The target is the gp53-like domain-containing protein from Pseudomonas aeruginosa.

Target sequence: CQSGVWQQLGAGDLAVFGDDGYTKLPSGLIIQWGSKAVSGAAVTTVPLPMCFPIRLFSATASLEIAGYAGNASERYISGSSNCSITFTTYNNIGRVAYMAIGY

Starting antibody Fv, numbered sequentially along each chain: VH: DVQLVESGGGLVQPGGSRKLSCSASGFTLSKDIMHWVRQAPEKGLEWVAYILPVRGIAYYADTVKGRFTISRDDPKNTLFLQMTSLRSEDTAMYYCVRQPPEDENPGGYFWGQGTTLTVSS VL: DIVMTQATSSVPVTPGESVSISCRSSKSLSFEDEPPPLYWFLQRPGQSPQLLIYRASNRASGVPDRFSGSGSGTAFTLTISRLEAEDVGVYYCMQNFSPPVTFGAGTKLELK

Predicted starting complex, target first:
């Protein structure tokens, strides 16, 4: 059996653990997360905690308001780059959370 | 330069149909929230509809819901308002309004010059 | 629907004076520390509306600093200090918090 040592996350340049943050996996994969308060109808571009060096593969967004049910189309990702996520929101108020994966 | 030019207004009989156009230049229309806003003669501003970027989700004022359809032709960079079952109270100047991304053009609400629709016998 | 109320329909004005225009919403437009989506437009005679104030208190590009906006929750004010003759026209407030988007009825400033 080869060593089963888990790589420590959050050490130095490999991760930033906060409300907005990222972690780099040994494979070179990077997972990033964050959120942005939005109100009303708007198109908003939010910088990622770091730029993906090569490519953003995928990103998702969700609404964080508790008890708000059944309106999955009130926010969506309408653009992205290696350094940013663009949201479109159109109803009420909320905090839009995102997760992005790439390398 | 950003430009919005509305067209397609004119005289229409009650119960008729009309399609308004808004030609846009200087920006990519499908990346912005686009609105139609109208103003009846000697009256205030009334919001009609908007269409959201990319997915094209649309919302309408109750006064026009079911009769009007907002749409766009992305290759032509053109916004439309298809109107049916027109009534005399639809008589107004119709404005095309651009709401750009807040990070690129903070605060922007850019208006065209309008096109007049008159619904009369 | 969120009703926007501008109680005053017309205000006679003289150049050089300060004028305040009020706007009230039927629901609070506040969320956390996000600036409320409340907007002020000026429509001069024979012209399309133009944006003056966005998100309650921010001047749009090219708008003179004599225009200022304030307010939160349900009560908002546009203030014009040292009014100039070109400031006459109709002032509208608008909310873009929740569809349908709604405007106030307008407040007309006209020279005495």
């Amino acid at each position: 059996c080869q060593s089963g040592v888990w790589q420590q996350l959050g050490a130095g340049d490999l991760a930033v653990f906060g409300d907005d943050g990222y972690t780099k996996l040994p494979s070179g994969l990077i997972i990033q997360w964050g959120s942005k308060a939005v109100s009303g109808a708007a198109v908003t571009t939010v910088p990622l905690p770091m730029c993906f060096p090569i490519r953003l593969f995928s990103a998702t967004a969700s609404l964080e308001i508790a008890g708000y049910a059944g309106n999955a189309s009130e926010r969506y990702i309408s653009g992205s780059s290696n350094c940013s996520i663009t949201f479109t929101t159109y109803n009420n108020i909320g905090r839009v959370a995102y997760m992005a994966i790439g390398y | 330069d950003v430009q919005l030019v509305e067209s397609g207004g004119g005289l229409v009989q009650p119960g008729g149909s009309r399609k308004l156009s808004c030609s846009a230049s200087g920006f990519t229309l499908s990346k912005d929230i686009m609105h139609w806003v109208r103003q009846a003669p000697e009256k205030g501003l009334e919001w009609v509809a908007y269409i959201l970027p990319v997915r094209g989700i649309a919302y309408y004022a109750d006064t026009v819901k079911g009769r009007f359809t907002i749409s766009r032709d992305d290759p032509k960079n053109t916004l439309f308002l298809q109107m049916t079952s027109l009534r005399s109270e639809d008589t107004a100047m119709y404005y095309c309004v651009r709401q750009p991304p807040e990070d690129e053009n903070p605060g922007g609400y850019f208006w065209g010059q309008g096109t007049t629709l008159t619904v009369s016998s | 629907d969120i009703v926007m109320t501008q109680a005053t329909s017309s205000v006679p004005v003289t150049p050089g004076e300060s004028v305040s225009i009020s706007c009230r919403s039927s629901k609070s437009l506040s969320f956390e520390d996000e600036p409320p989506p409340l907007y002020w437009f000026l429509q001069r005679p024979g012209q399309s509306p133009q944006l003056l104030i966005y998100r309650a208190s921010n001047r749009a590009s090219g708008v003179p600093d004599r225009f200022s906006g304030s307010g939160s929750g349900t009560a908002f004010t546009l203030t014009i200090s040292r009014l100039e003759a070109e400031d006459v026209g109709v002032y509208y407030c608008m909310q873009n918090f929740s569809p349908p988007v709604t405007f106030g009825a307008g407040t007309k400033l006209e020279l005495k």

All structures and binding effects here are computed, not measured, and may be mistaken.

## Trial 1

We begin with heavy-chain Y to R at position 50, light-chain F to Y at 31 and light-chain F to M at 97. Predicted affinity decreases. The original residues sit against small or nonpolar parts of the target: Y50 at A41, F31 at A37, I93 and G94, and F97 at I93. The variant has no reliable modelled placement, so we cannot assign blame.

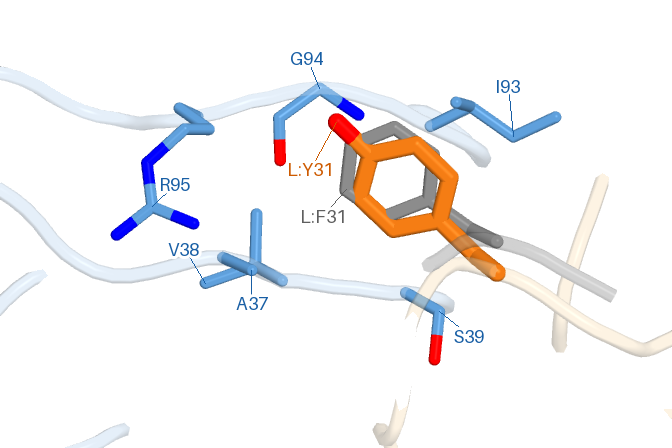
Light-chain F to Y at 31 near target A37, I93 and G94, with the old side chain gray, the new one orange and the target's residues blue. Dashes in these pictures mark polar contacts in a single prediction; the discussion ignores those that don't recur across predictions.

## Trial 2

Next come heavy-chain Y to M at position 59, heavy-chain D to L at 103 and light-chain P to Y at 37. This is a much poorer predicted binder, and its position on the target is uncertain. Y59 originally touches target Y90, and P37 touches target S39. D103 hydrogen-bonds to target T45, which a leucine side chain cannot do, though that is only one possible cause.

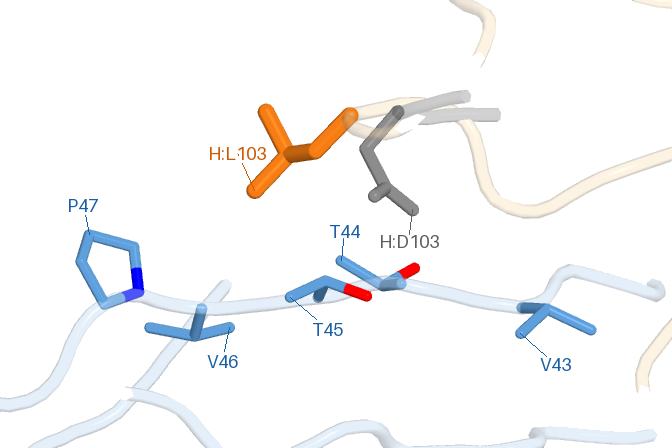
Heavy-chain D to L at 103, beside target T44 and T45.

## Trial 3

Heavy-chain P to Q at position 53 is predicted to diminish binding. This CDR-H2 proline nestles against target V43 and T88, while its backbone hydrogen-bonds to target Y76. The new arrangement is unresolved, but a flexible, polar glutamine may lose both the compact fit and proline's hold on the loop's shape.

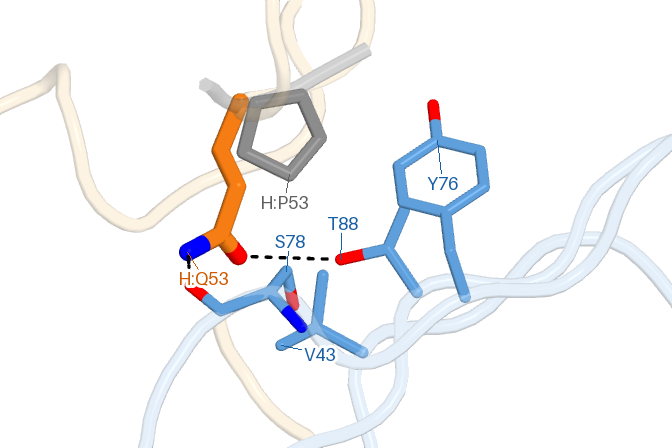
Heavy-chain P to Q at 53, among target V43, Y76 and T88.

## Trial 4

With light-chain N to D at position 96, predicted affinity falls. N96, in CDR-L3, uses both its backbone and its side chain to hydrogen-bond with the backbone of target A41. We have no dependable structure for the variant, but aspartate is charged and lacks the amide's hydrogen-bond donor, which may matter here.

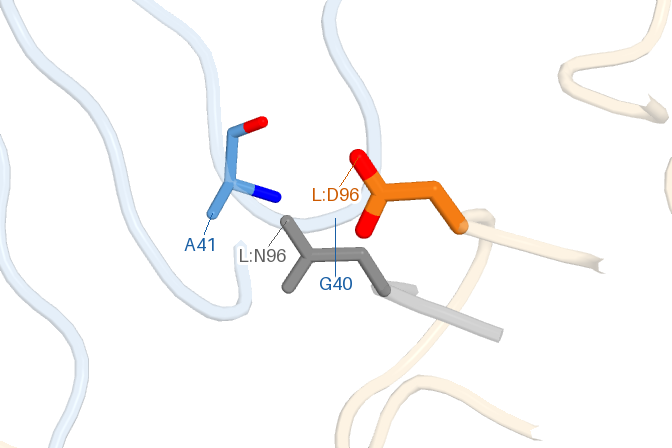
Light-chain N to D at 96, next to target G40 and A41.

## Trial 5

Now take light-chain F to M at position 97 alone. Predicted binding is essentially unchanged. Methionine keeps the contact with target I93, so a ring seems unnecessary for that. Hydrogen bonds from this position to target N92 and from light-chain N96 to target A41 drop out, while light-chain S98 gains contact with target N91. The starting design remains the parent sequence.

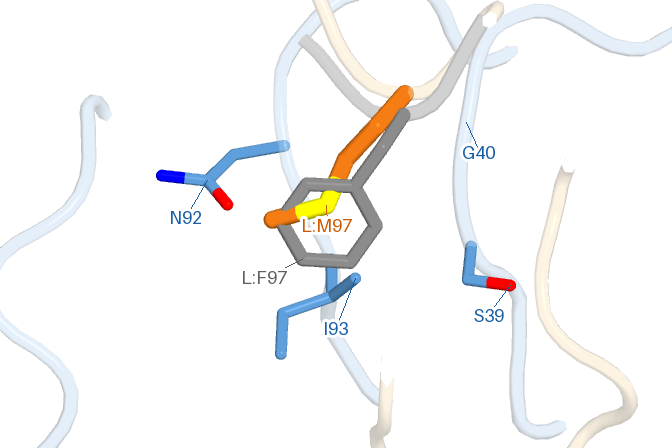
Light-chain F to M at 97, near target N92 and I93.

## Trial 6

Here we combine heavy-chain Y to F at position 50, heavy-chain L to S at 52 and light-chain N to Y at 96. Predicted affinity decreases sharply, and no trustworthy complex emerges. Serine offers little to replace leucine's contact with target T88 and Y90. Tyrosine at 96 puts a bulky ring near target A41, where heavy-chain 50 also sits. Either could hurt, but we cannot separate the effects.

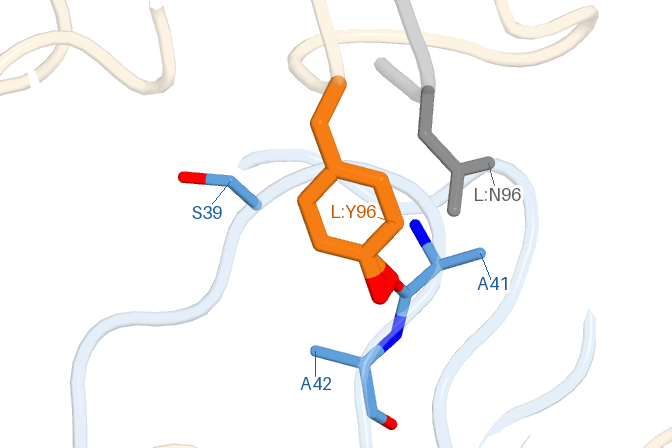
Light-chain N to Y at 96, beside target A41 and A42.

## Trial 7

Heavy-chain P to N at position 101, in CDR-H3, is predicted to boost binding. Proline touches only target V43. Asparagine keeps that contact, extends to T44 and hydrogen-bonds to T45, so an amide appears well suited to this threonine-rich strand. Heavy-chain D103 also gains a salt bridge to target K36, although heavy-chain I57 leaves target Y90. This becomes the parent sequence.

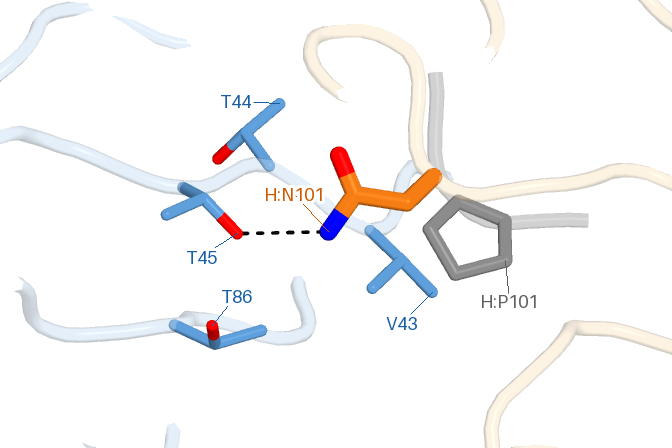
Heavy-chain P to N at 101, along target V43, T44 and T45.

## Trial 8

Changing heavy-chain Y to L at position 59 gives a better predicted binder. In the current parent sequence, this CDR-H2 tyrosine both touches and hydrogen-bonds to target Y90. Leucine keeps only the nonpolar contact. The hydrogen bond therefore looks dispensable, though the contacts do not explain the gain. We carry L59 forward.

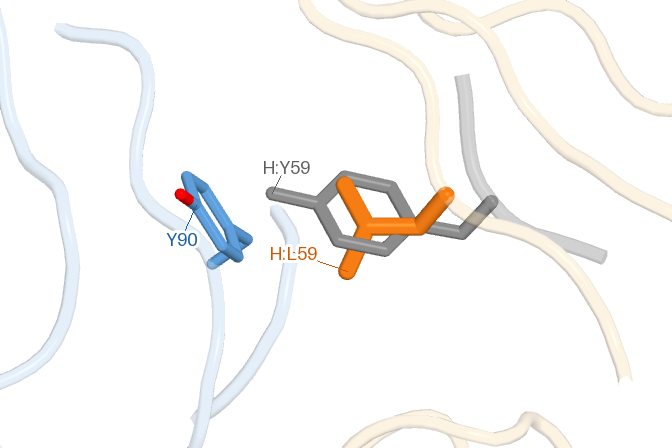
Heavy-chain Y to L at 59, against target Y90.

## Trial 9

This trial brings heavy-chain Y to L at position 50, heavy-chain N to P at 101 and light-chain F to Y at 31. The result is a poorer predicted binder. L50 only grazes target A41, and P101 gives up target T44 and T45, while Y31 preserves phenylalanine's contacts. Undoing trial 7 plausibly contributes, but light-chain contacts around target S39 shift too.

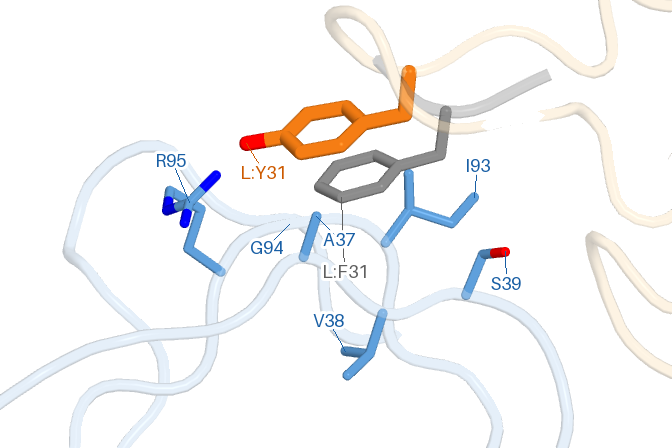
Light-chain F to Y at 31, facing target A37, I93 and G94.

## Trial 10

Consider heavy-chain N to V at position 101, light-chain F to M at 31 and light-chain S to Y at 98. Together they are predicted to diminish binding greatly. Valine keeps target V43 but loses T44 and the hydrogen bond to T45. M31 moves away from target I93 and G94. Y98 trades serine's hydrogen bond to target N91 for contact with N91 and I93. The losses may well add up.

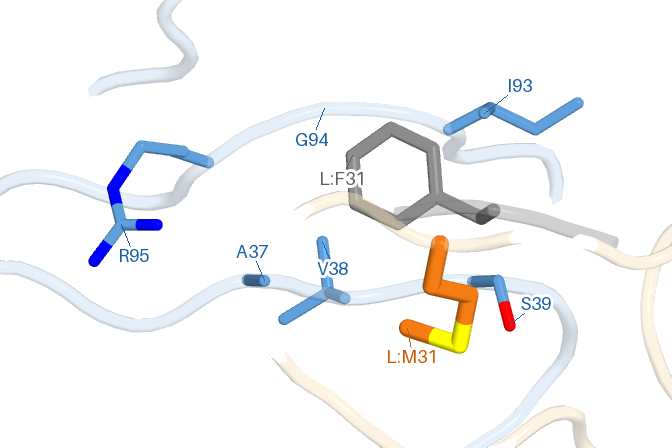
Light-chain F to M at 31, with target A37, V38, S39 and I93.

## Trial 11

When we change only light-chain F to L at position 31, predicted affinity decreases. The CDR-L1 phenylalanine spans target A37, I93 and G94, whereas leucine meets only S39. Neighbouring light-chain E32 also loses its salt bridge to target R95. A broad, flat ring may cover this patch better than a short, branched side chain.

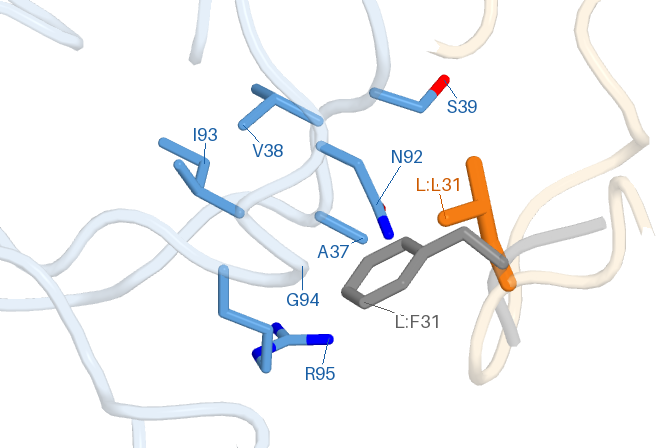
Light-chain F to L at 31, near target A37, S39, I93 and G94.

## Trial 12

We turn to heavy-chain D to R at position 103, light-chain E to G at 32 and light-chain S to N at 98. This variant is a far poorer predicted binder and cannot be placed with confidence. Glycine removes the partner of target R95, and arginine puts positive charge near target K36, where aspartate was hydrogen-bonding to T45. Charge mismatch is a reasonable suspect, though S98's bond to target N91 may also be affected.

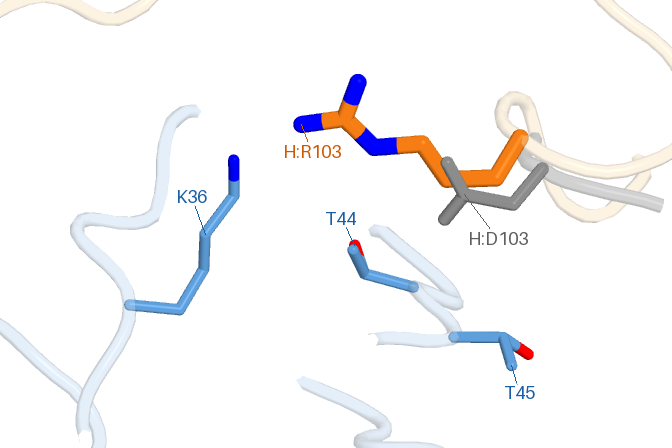
Heavy-chain D to R at 103, near target K36 and T45.

## Trial 13

On its own, light-chain F to M at position 31 lowers predicted affinity. Methionine lies along target A37, V38 and S39, leaving I93 and G94. A new salt bridge from light-chain D33 to target R95 comes with other gains and losses nearby. As with leucine, being hydrophobic seems insufficient without the ring's shape.

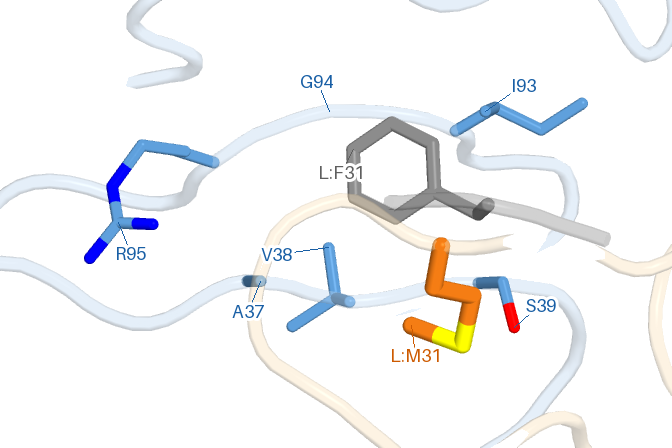
Light-chain F to M at 31, between target A37 to S39 and I93 to R95.

## Trial 14

The changes are heavy-chain P to T at position 53, heavy-chain N to Q at 101 and light-chain S to Q at 98. Predicted affinity drops steeply, with no convincing bound structure. Proline's fit against target V43 and T88 is at stake again, and the longer glutamines may misplace the hydrogen bonds to target T45 and N91. No single cause is isolated.

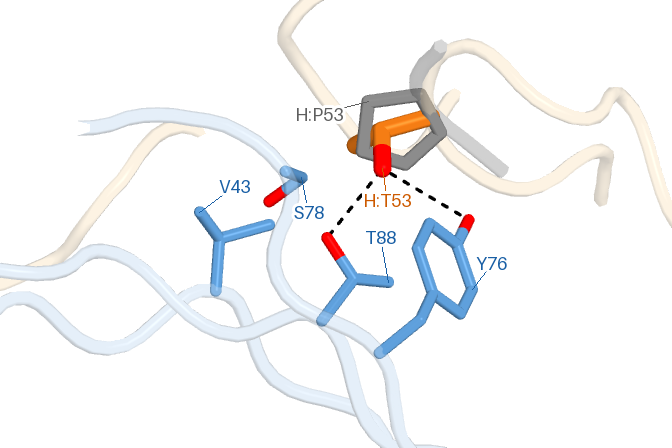
Heavy-chain P to T at 53, with target V43, Y76 and T88.

## Trial 15

Now we try heavy-chain Y to P at position 50, light-chain S to F at 98 and light-chain P to I at 99. This is a much better predicted binder. Position 50 switches from target A41 to Y90. F98 gives up serine's hydrogen bond to target N91 and rests against I93. I99 keeps proline's contact with target N91 and adds G40 and Y90.

Fuller nonpolar coverage around Y90 and I93 may outweigh the lost hydrogen bonds, including light-chain R55's to target S39. The credit belongs to the set, and all three changes enter the parent sequence.

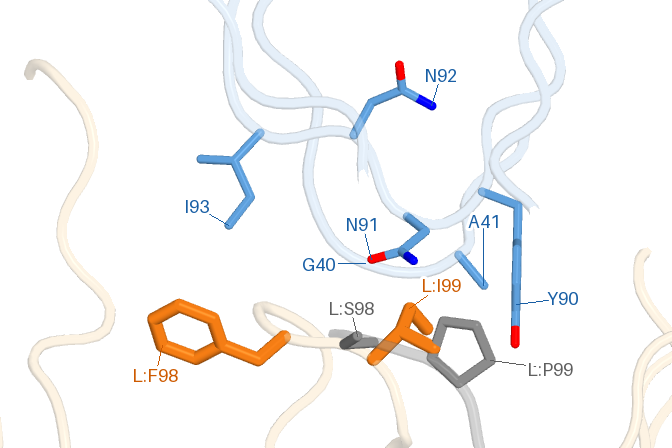
Light-chain S to F at 98 and P to I at 99, against target G40, Y90, N91 and I93.

## Trial 16

In this new setting, heavy-chain N to P at position 101 is predicted to diminish binding severely. Proline again touches only target V43, losing T44 and T45. Heavy-chain E102 also leaves target T44, and heavy-chain D103 loses its bonds to target K36 and the T45 backbone. Asparagine seems to support this whole stretch of CDR-H3.

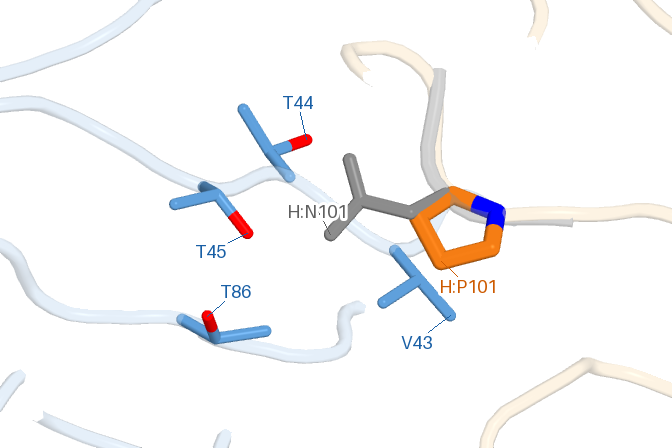
Heavy-chain N to P at 101, beside target V43, T44 and T45.

## Trial 17

Heavy-chain D to L at position 103, this time alone, brings a large decrease in predicted affinity. Leucine still touches target T45, but forms neither the hydrogen bond to its backbone nor the salt bridge to K36. The two side chains are similar in shape, so the carboxylate is probably what matters.

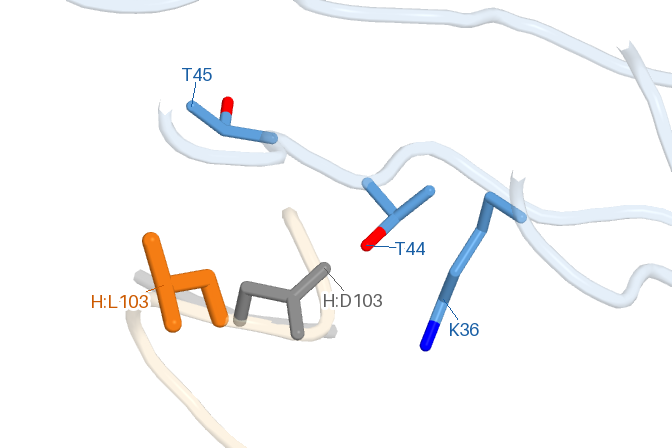
Heavy-chain D to L at 103, with target K36, T44 and T45.

## Trial 18

With heavy-chain R to I at position 55, we get a poorer predicted binder. Both residues touch target Y76, so the contacts leave this unexplained. Arginine's long, positively charged side chain may simply suit the aromatic ring better.

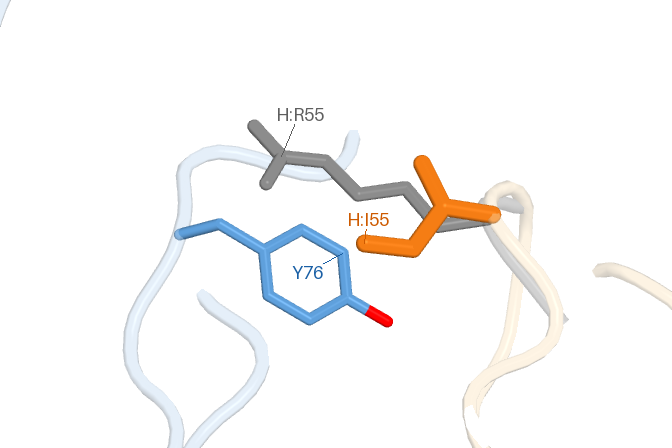
Heavy-chain R to I at 55, against target Y76.

## What the predictions favor

The best design comes from trial 15 and is a far better predicted binder than the start. It carries heavy-chain P50, L59 and N101, with light-chain F98 and I99.

Final sequence: VH: DVQLVESGGGLVQPGGSRKLSCSASGFTLSKDIMHWVRQAPEKGLEWVAPILPVRGIALYADTVKGRFTISRDDPKNTLFLQMTSLRSEDTAMYYCVRQPNEDENPGGYFWGQGTTLTVSS VL: DIVMTQATSSVPVTPGESVSISCRSSKSLSFEDEPPPLYWFLQRPGQSPQLLIYRASNRASGVPDRFSGSGSGTAFTLTISRLEAEDVGVYYCMQNFFIPVTFGAGTKLELK

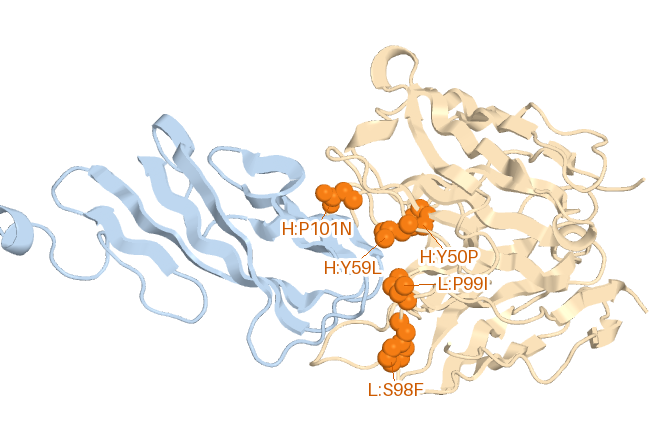
The final complex, with the target pale blue, the binder pale orange and the changed side chains as orange spheres.

Along the target's V43 to T45 strand, the predictions favor polar partners: asparagine at heavy-chain 101 for T45, and aspartate at 103 for K36 and the T45 backbone. At target A41, they prefer asparagine to aspartate at light-chain 96.

Around target Y90 and I93, they favor nonpolar side chains: leucine at heavy-chain 59 and, supported only as a set, heavy-chain P50 with light-chain F98 and I99. Light-chain 97 accepted methionine in the starting design. Light-chain 31 does best with phenylalanine over target A37 and G94, beside the acidic light-chain E32 that pairs with target R95. Near target Y76, heavy-chain P53 and R55 are worth keeping.

The predictions argue against stripping the polar groups from heavy-chain 101 or 103, exchanging the ring at light-chain 31 for an aliphatic chain, or replacing the proline at heavy-chain 53.